# Fitting a helical minibinder to a Saprospiraceae ABC transporter ATPase

This site posed a problem of mixed chemistry: exposed hydrophobic side chains lay beside a loop carrying both acidic and basic groups. A binder had to cover the former without stranding the charges of the latter. The target was an ABC transporter ATPase from a Saprospiraceae bacterium, possibly a single domain of it, and the binder had 63 residues.

Target sequence: MKFKDLEGFAPDSKVWVFVANRKLINSEVEKIRQRLKDFCVKWVSHSDKLKAEGFVVDDVLILLAVDNKMYSASGCSIDSAMRFIQELEREFNVELLDRQNFAYVSEGKSELVRKSDLRQKMSNGEISGSTLFYNPLVSNFQELQSDFLKPMDSFWMKNMV

Starting binder: NNMTREELKAYLAYLKQRLKDAKEDLKELKKEGTAEARFYIKYYKEMIPRLKRQIAEVERKLQ

Predicted complex (target, then binder):
Amino acid sequence: MKFKDLEGFAPDSKVWVFVANRKLINSEVEKIRQRLKDFCVKWVSHSDKLKAEGFVVDDVLILLAVDNKMYSASGCSIDSAMRFIQELEREFNVELLDRQNFAYVSEGKSELVRKSDLRQKMSNGEISGSTLFYNPLVSNFQELQSDFLKPMDSFWMKNMV
Amino acid sequence: NNMTREELKAYLAYLKQRLKDAKEDLKELKKEGTAEARFYIKYYKEMIPRLKRQIAEVERKLQ
């Protein structure tokens, strides 16, 4: 998966993944993309050396990135990013901060599953050990480039049964 | 608000599972000690009572 607007971000640029509890409809995706654009501009407005980008990946998750490679004392706080995500939750009546939701790829489309439902989906053949999951534990751009889509079997232990 | 009885049962099961998961996540988050964990702890502590109220409301509709 490529994020062309992240071209030139430092490998240690911070990244956050927020998985939705339901699929977003097209009109919501478009509105959220605009909200992400507006937020990122404001979030880094205190320095011309900072860059930030936000993405809606298919209809299942939001990704934020901030490049702070030269100046770690920036004002881009995790608290402001988290408050922004809560604003999206309220506006769109969606959960984006529930750590038990996971996104995966099935038949060329992104799908959602709760951790507690994984066994049932495996038993009915919708998910297997080779099914590619979006890794919500990626925390920097290097990991996003190398480790964002992973087979179920190699998923991180904290988010897997 | 015009959910069928079957839709209400499914929604109730979802809410109950979500409440269980939130309590488990809160327990694990208290061990982490990061700024992100502190935010999630606050988030879950606000969400848990809301889920309990939603569960009670759906249970009333199903009685």

All structures and outcomes here were computed, so statements about binding describe the modelled interface and have no experiment behind them. Each variant was compared with the reference, the best design up to that point.

## Helix 2 and the surface around target M82

The first variant combined E36R and F39Y, and was predicted to leave binding about unchanged. Binder E36 had hydrogen-bonded to target W16 and packed against I78 and M82, whereas arginine lay against W16 and bonded to the backbone of V15. Binder Y39 kept target M82 but exchanged Q86 and L97 for I78 and D79. These new contacts apparently made up for the old ones, and the starting design remained the reference.

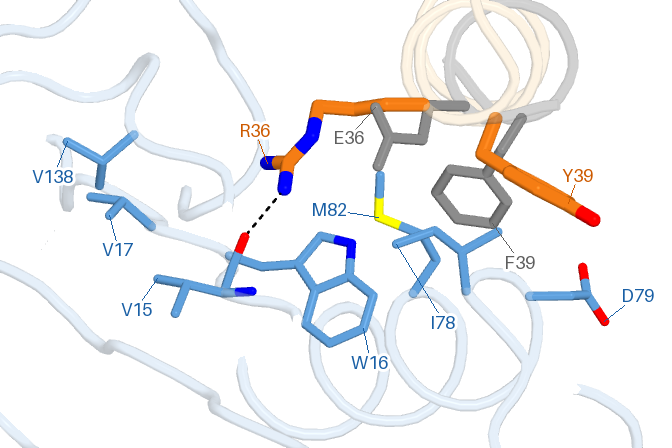
Binder replacements F39Y and E36R near target V15, W16, I78, D79 and M82, with old side chains gray, new ones orange and target residues blue. Here and below, any dashes link polar atoms that lie close in one sampled model; a bond that most other predictions lack is treated as absent in the text.

## Around target E95 and D98

R18A was predicted to weaken binding greatly. In helix 1, binder R18 had formed salt bridges with target E95 and D98, despite sitting near the like charge of target R114. Alanine had neither the reach nor the charge for those bridges, and the variant could not be placed reliably on the target.

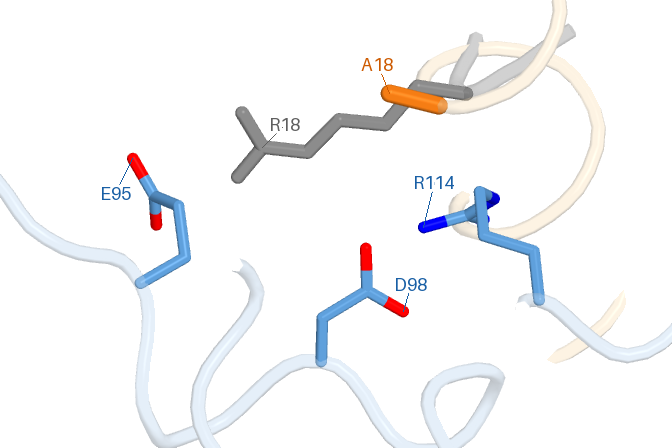
R18A laid onto the earlier pose, with target E95, D98 and R114.

R50Q, in helix 2, was neither superior nor inferior by the score. Neither side chain touched the target consistently, and a new hydrogen bond from binder Y14 to target E95 brought no evident benefit.

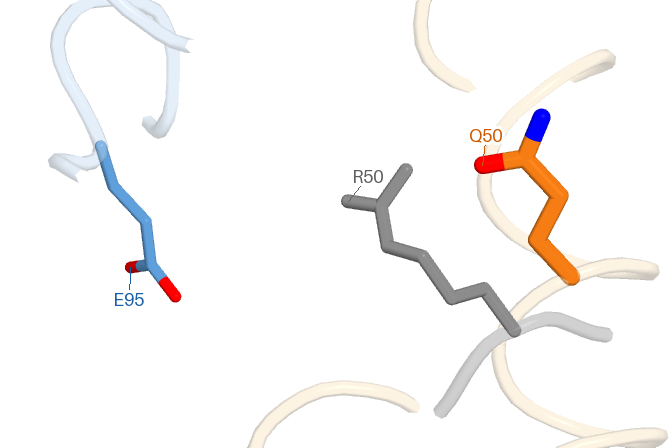
R50Q shown with target E95.

With R18L, the design was expected to be a much weaker binder. No dependable binding mode emerged. Leucine restored some of the bulk that alanine lacked, but offered nothing to pair with the target's two carboxylates.

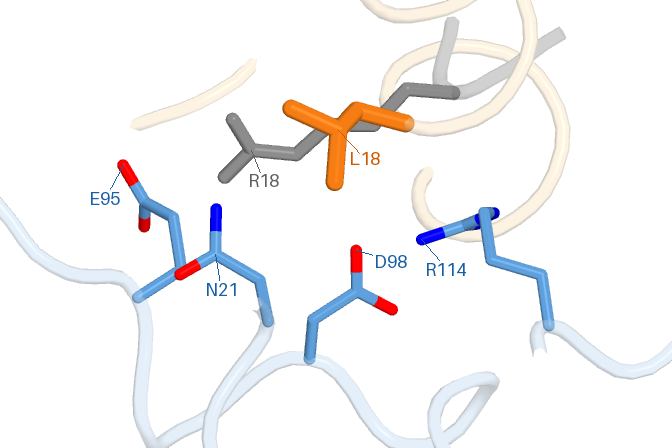
R18L laid onto the earlier pose, with target N21, E95, D98 and R114.

R18H was predicted to weaken binding, though less severely, and its placement was also uncertain. Histidine can donate hydrogen bonds, but it is shorter than arginine and mostly neutral, probably making it a poor partner for target E95 and D98.

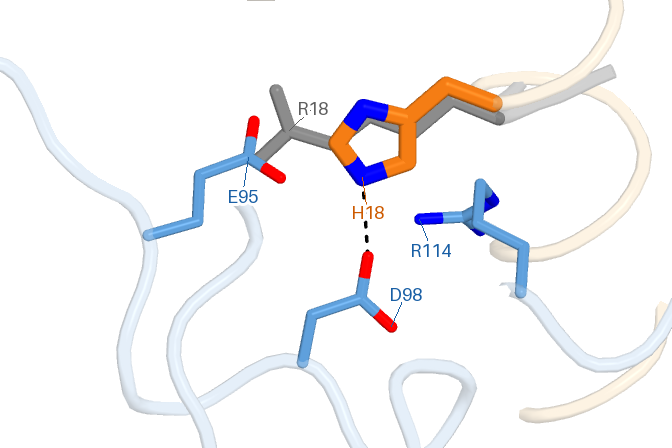
R18H beside target E95, D98 and R114.

R18F together with E36R was far inferior by the score and had no trustworthy pose. Since E36R had been tolerated alongside F39Y, the likelier cause was the uncharged ring at binder position 18, though the two replacements were not separated here.

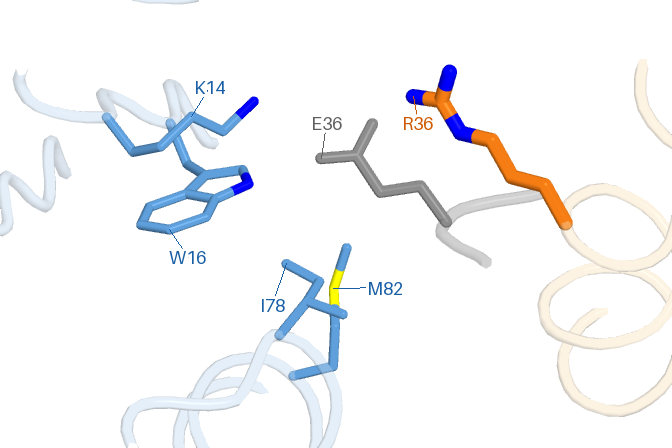
E36R laid onto the earlier pose, with target K14, W16, I78 and M82.

## Both helices along the target's D98–Q100 stretch

D25Q with F39S left predicted binding about where it was. In helix 1, glutamine kept the hydrogen bond that binder D25 had made to target Q100 and removed a negative charge near target D98. Binder S39 gave up target Q86 and L97, but touched I78 and M82 and hydrogen-bonded to D79. Binder Y43 also reached target M82, and binder Y44 bonded to target D98, perhaps compensating for the missing ring.

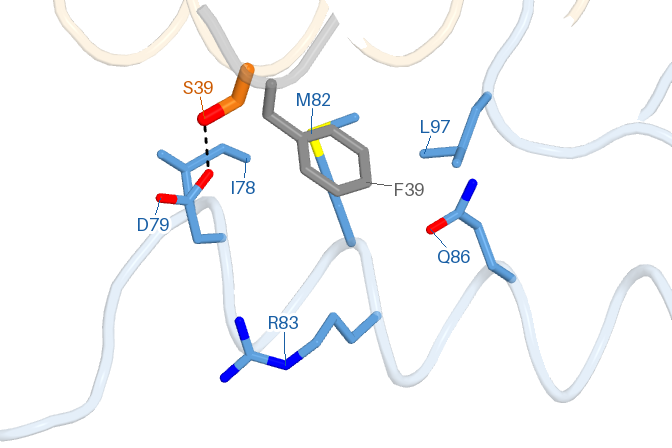
F39S among target I78, D79, M82, R83, Q86 and L97.

The pair Q17N and R18V was predicted to weaken binding sharply, leaving the complex poorly defined. Binder Q17 had rested against target S116, and asparagine had less reach. Its effect was hidden, however, because valine removed the same arginine as in several earlier setbacks.

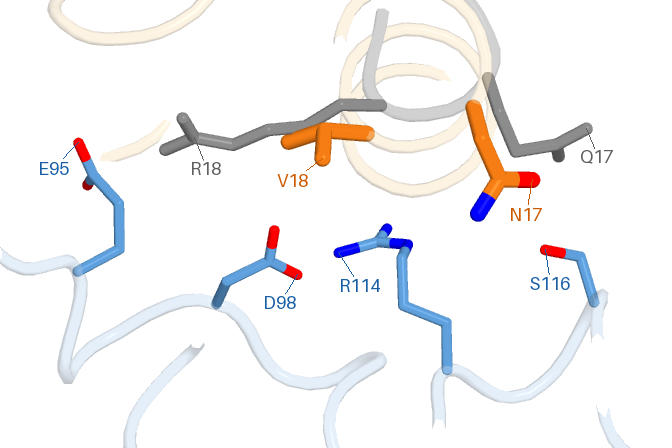
R18V and Q17N laid onto the earlier pose, with target E95, D98, R114 and S116.

A variant carrying D21Q and Y40E was expected to be a far weaker binder, and found no convincing position on the target. Binder D21 had formed a salt bridge with target R114 and touched Q100, while binder Y40 had covered target M82, L97 and R99. Either losing the ion pair or putting a carboxylate on a largely hydrophobic surface could have been responsible.

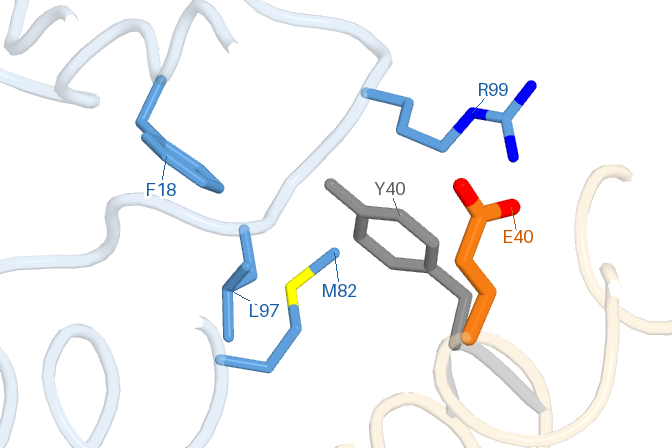
Y40E laid onto the earlier pose, with target F18, M82, L97 and R99.

Y44H plus R50W proved inferior by the score, with an unreliable pose. Binder Y44 had hydrogen-bonded to the backbone of target R99, which the shorter histidine may have been unable to reach. Binder R50 had no lasting contact to lose, but a bulky tryptophan there could have contributed.

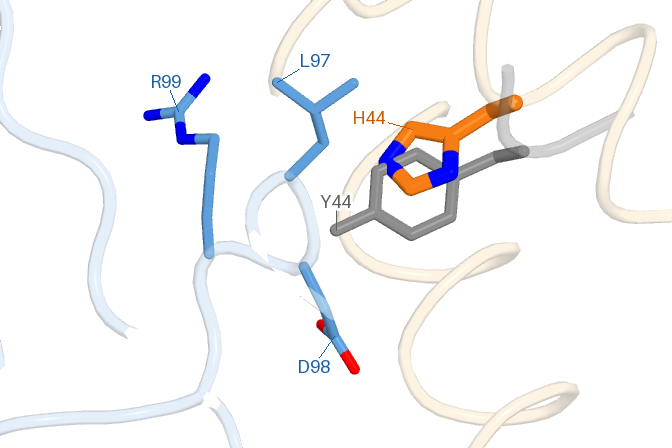
Y44H beside target L97, D98 and R99.

For D25G with R50L, the prediction was much weaker binding, again without a well-defined complex. Unlike the glutamine tried earlier, glycine had no side chain to bond with target Q100, and it tends to destabilize helices. That seemed the likelier explanation, although R50L was never tested alone.

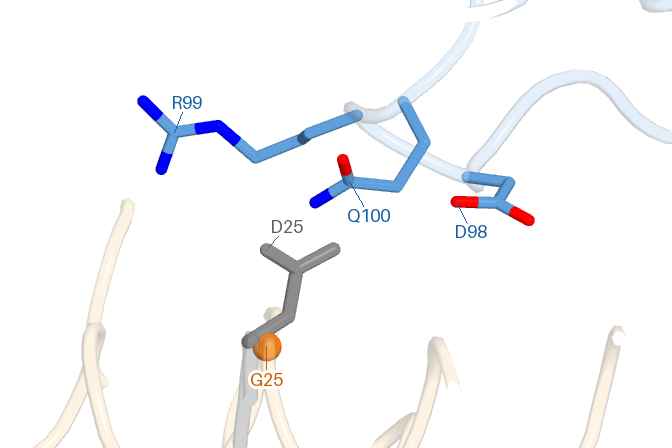
D25G near target D98, R99 and Q100.

## Helix 2 from the acidic loop to target Q86

Y11R with M47K was predicted to strengthen binding, and this variant became the reference. Binder M47 had made no persistent contact, whereas lysine formed salt bridges with target E95 and D98, the pair already held by binder R18. Position 11, in helix 1, stayed out of steady contact, and binder E36 lost its packing against target I78. The new bridges were a plausible cause, but the replacements arrived together.

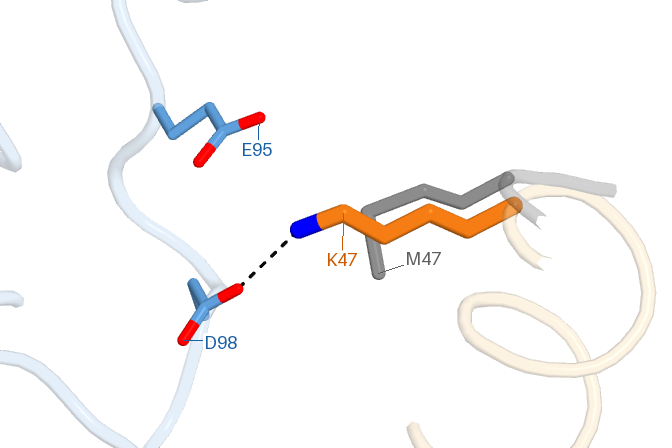
M47K facing target E95 and D98.

E24A and F39Y made little difference by the score. Binder position 24 had no regular partner before or after. At position 39, tyrosine kept the packing against target M82 and hydrogen-bonded to its backbone and to Q86, which phenylalanine had only touched. The cost of removing water from those polar groups may have offset the new bonds.

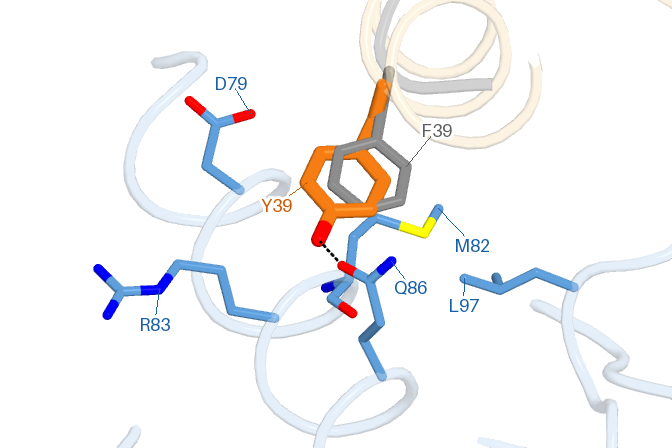
F39Y with target D79, M82, R83, Q86 and L97.

With K47L and V58A, the design was expected to bind about as well as the reference, which was retained. Leucine abandoned both salt bridges, and binder position 58 remained clear of the target. Meanwhile, binder R18 packed against target E95 and binder E36 regained target I78. The lysine's bridges therefore looked dispensable here, which cautioned against crediting them with the whole earlier gain.

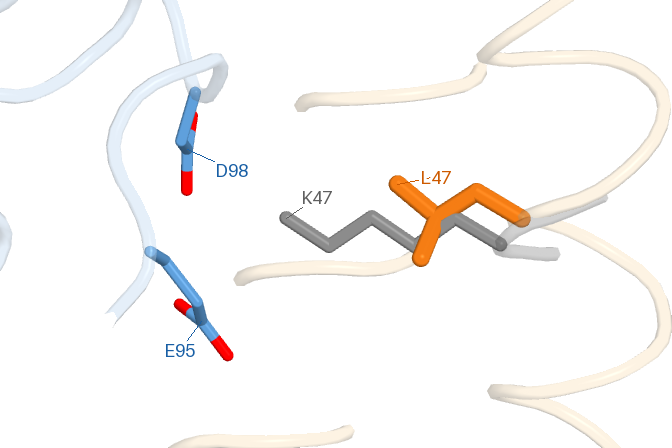
K47L beside target E95 and D98.

## Helix 2 across target I78, M82 and L97

A35P with K61A was superior by the score, and both replacements were carried forward. Binder A35 had lacked a stable contact, but proline packed against target I78. Proline is often well accommodated at the start of a helix, where this one sat, and its ring added nonpolar surface. Position 61 made no steady contact in either form, though an indirect contribution remained possible.

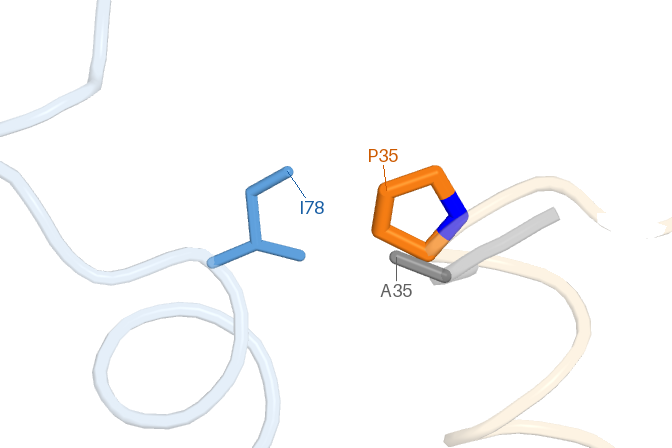
A35P beside target I78.

P35A combined with K47L was predicted to weaken binding. Alanine only grazed target I78, the bridges from binder position 47 vanished, and binder E36 stopped packing against target W16 and M82. A salt bridge from binder E36 to target K14, and new contacts from binder Y14 and R18 to target E95, evidently did not compensate. Because K47L had been tolerated before, the result suggested that proline mattered, without isolating it.

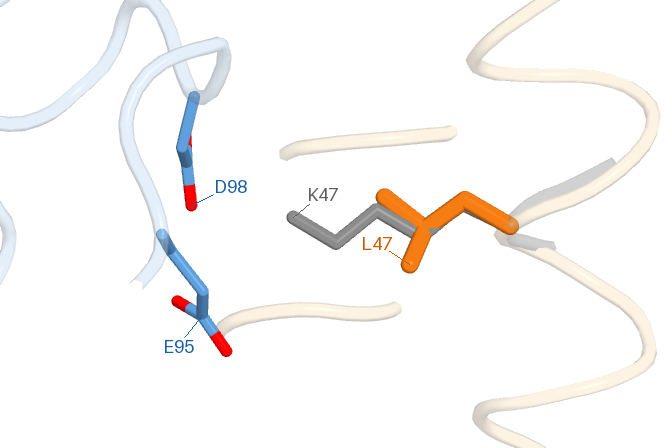
K47L with target E95 and D98.

V58T produced no appreciable change in predicted binding, consistent with a helix 2 position where neither side chain engaged the target.

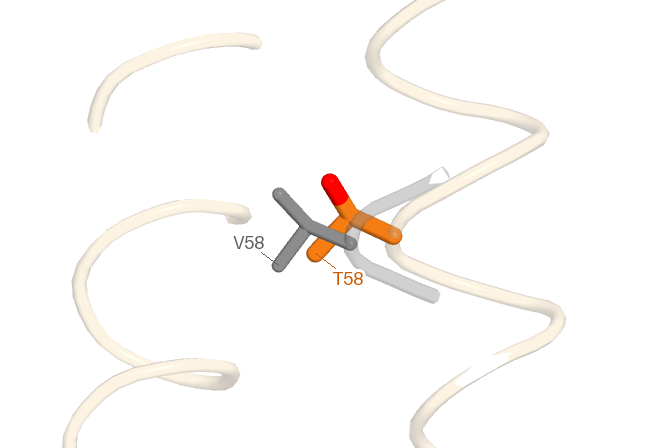
V58T, with no target residue close enough to be drawn.

Y40L was expected to be a much stronger binder and became the reference. Binder Y40 had by then been lying against target L97 and R99, whereas leucine packed against M82 and L97. Binder P35 gained target G75, E36 formed a salt bridge with target K14, and Y43 packed against target E89, while binder F39 lost target L97. As the only replacement, Y40L accounted for the gain, probably because a compact aliphatic side chain let helix 2 seat better.

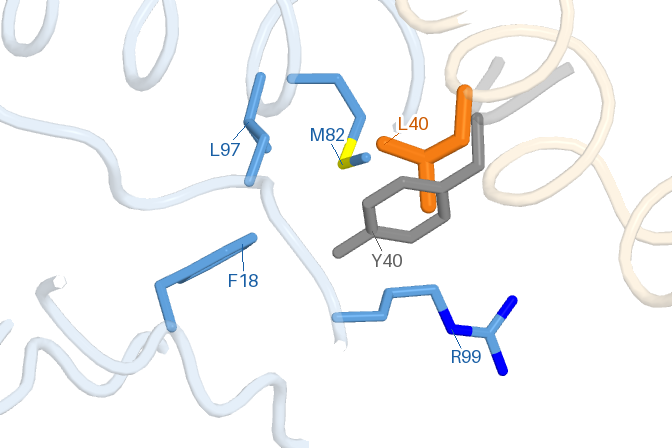
Y40L among target F18, M82, L97 and R99.

## The whole interface

This last variant was the best overall, carrying Y11R, A35P, Y40L, M47K and K61A. It was far superior to the start by the score, and its interface was predicted with confidence.

Final binder: NNMTREELKARLAYLKQRLKDAKEDLKELKKEGTPEARFLIKYYKEKIPRLKRQIAEVERALQ

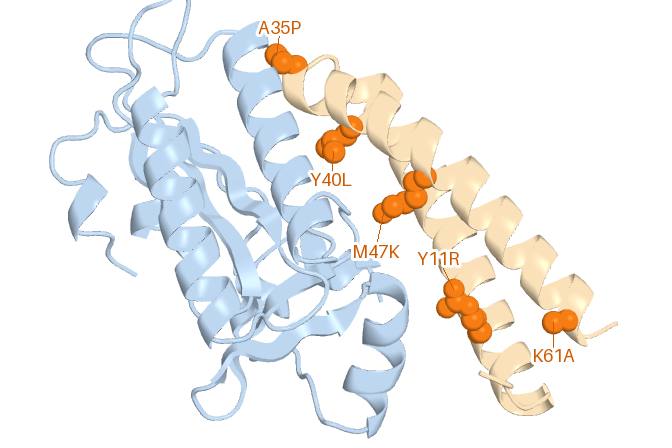
The final complex, with the target pale blue, the binder pale orange and side chains that differ from the start as orange spheres.

The predictions favored a long, positively charged side chain at binder position 18, facing target E95 and D98; every variant without that arginine fared worse. On the hydrophobic surface they favored leucine at binder position 40, against target M82 and L97, and more tentatively proline at 35, against target G75 and I78. Lysine at binder position 47 suited the acidic pair but appeared less essential.

Around these, the model retained binder D21 paired with target R114, E32 with target R99, and E36 with target K14 and W16. Hydrogen bonds ran from binder D25 to target Q100, Y43 to target E89, and Y44 to the target R99 backbone. Binder position 39 accepted both aromatic and small polar side chains in the combinations tried.

The clearest thing to avoid was a short or uncharged residue at binder position 18. Glutamine at 21, glycine at 25, glutamate at 40 and histidine at 44 were also suspect, though each was predicted to weaken binding only as part of a pair.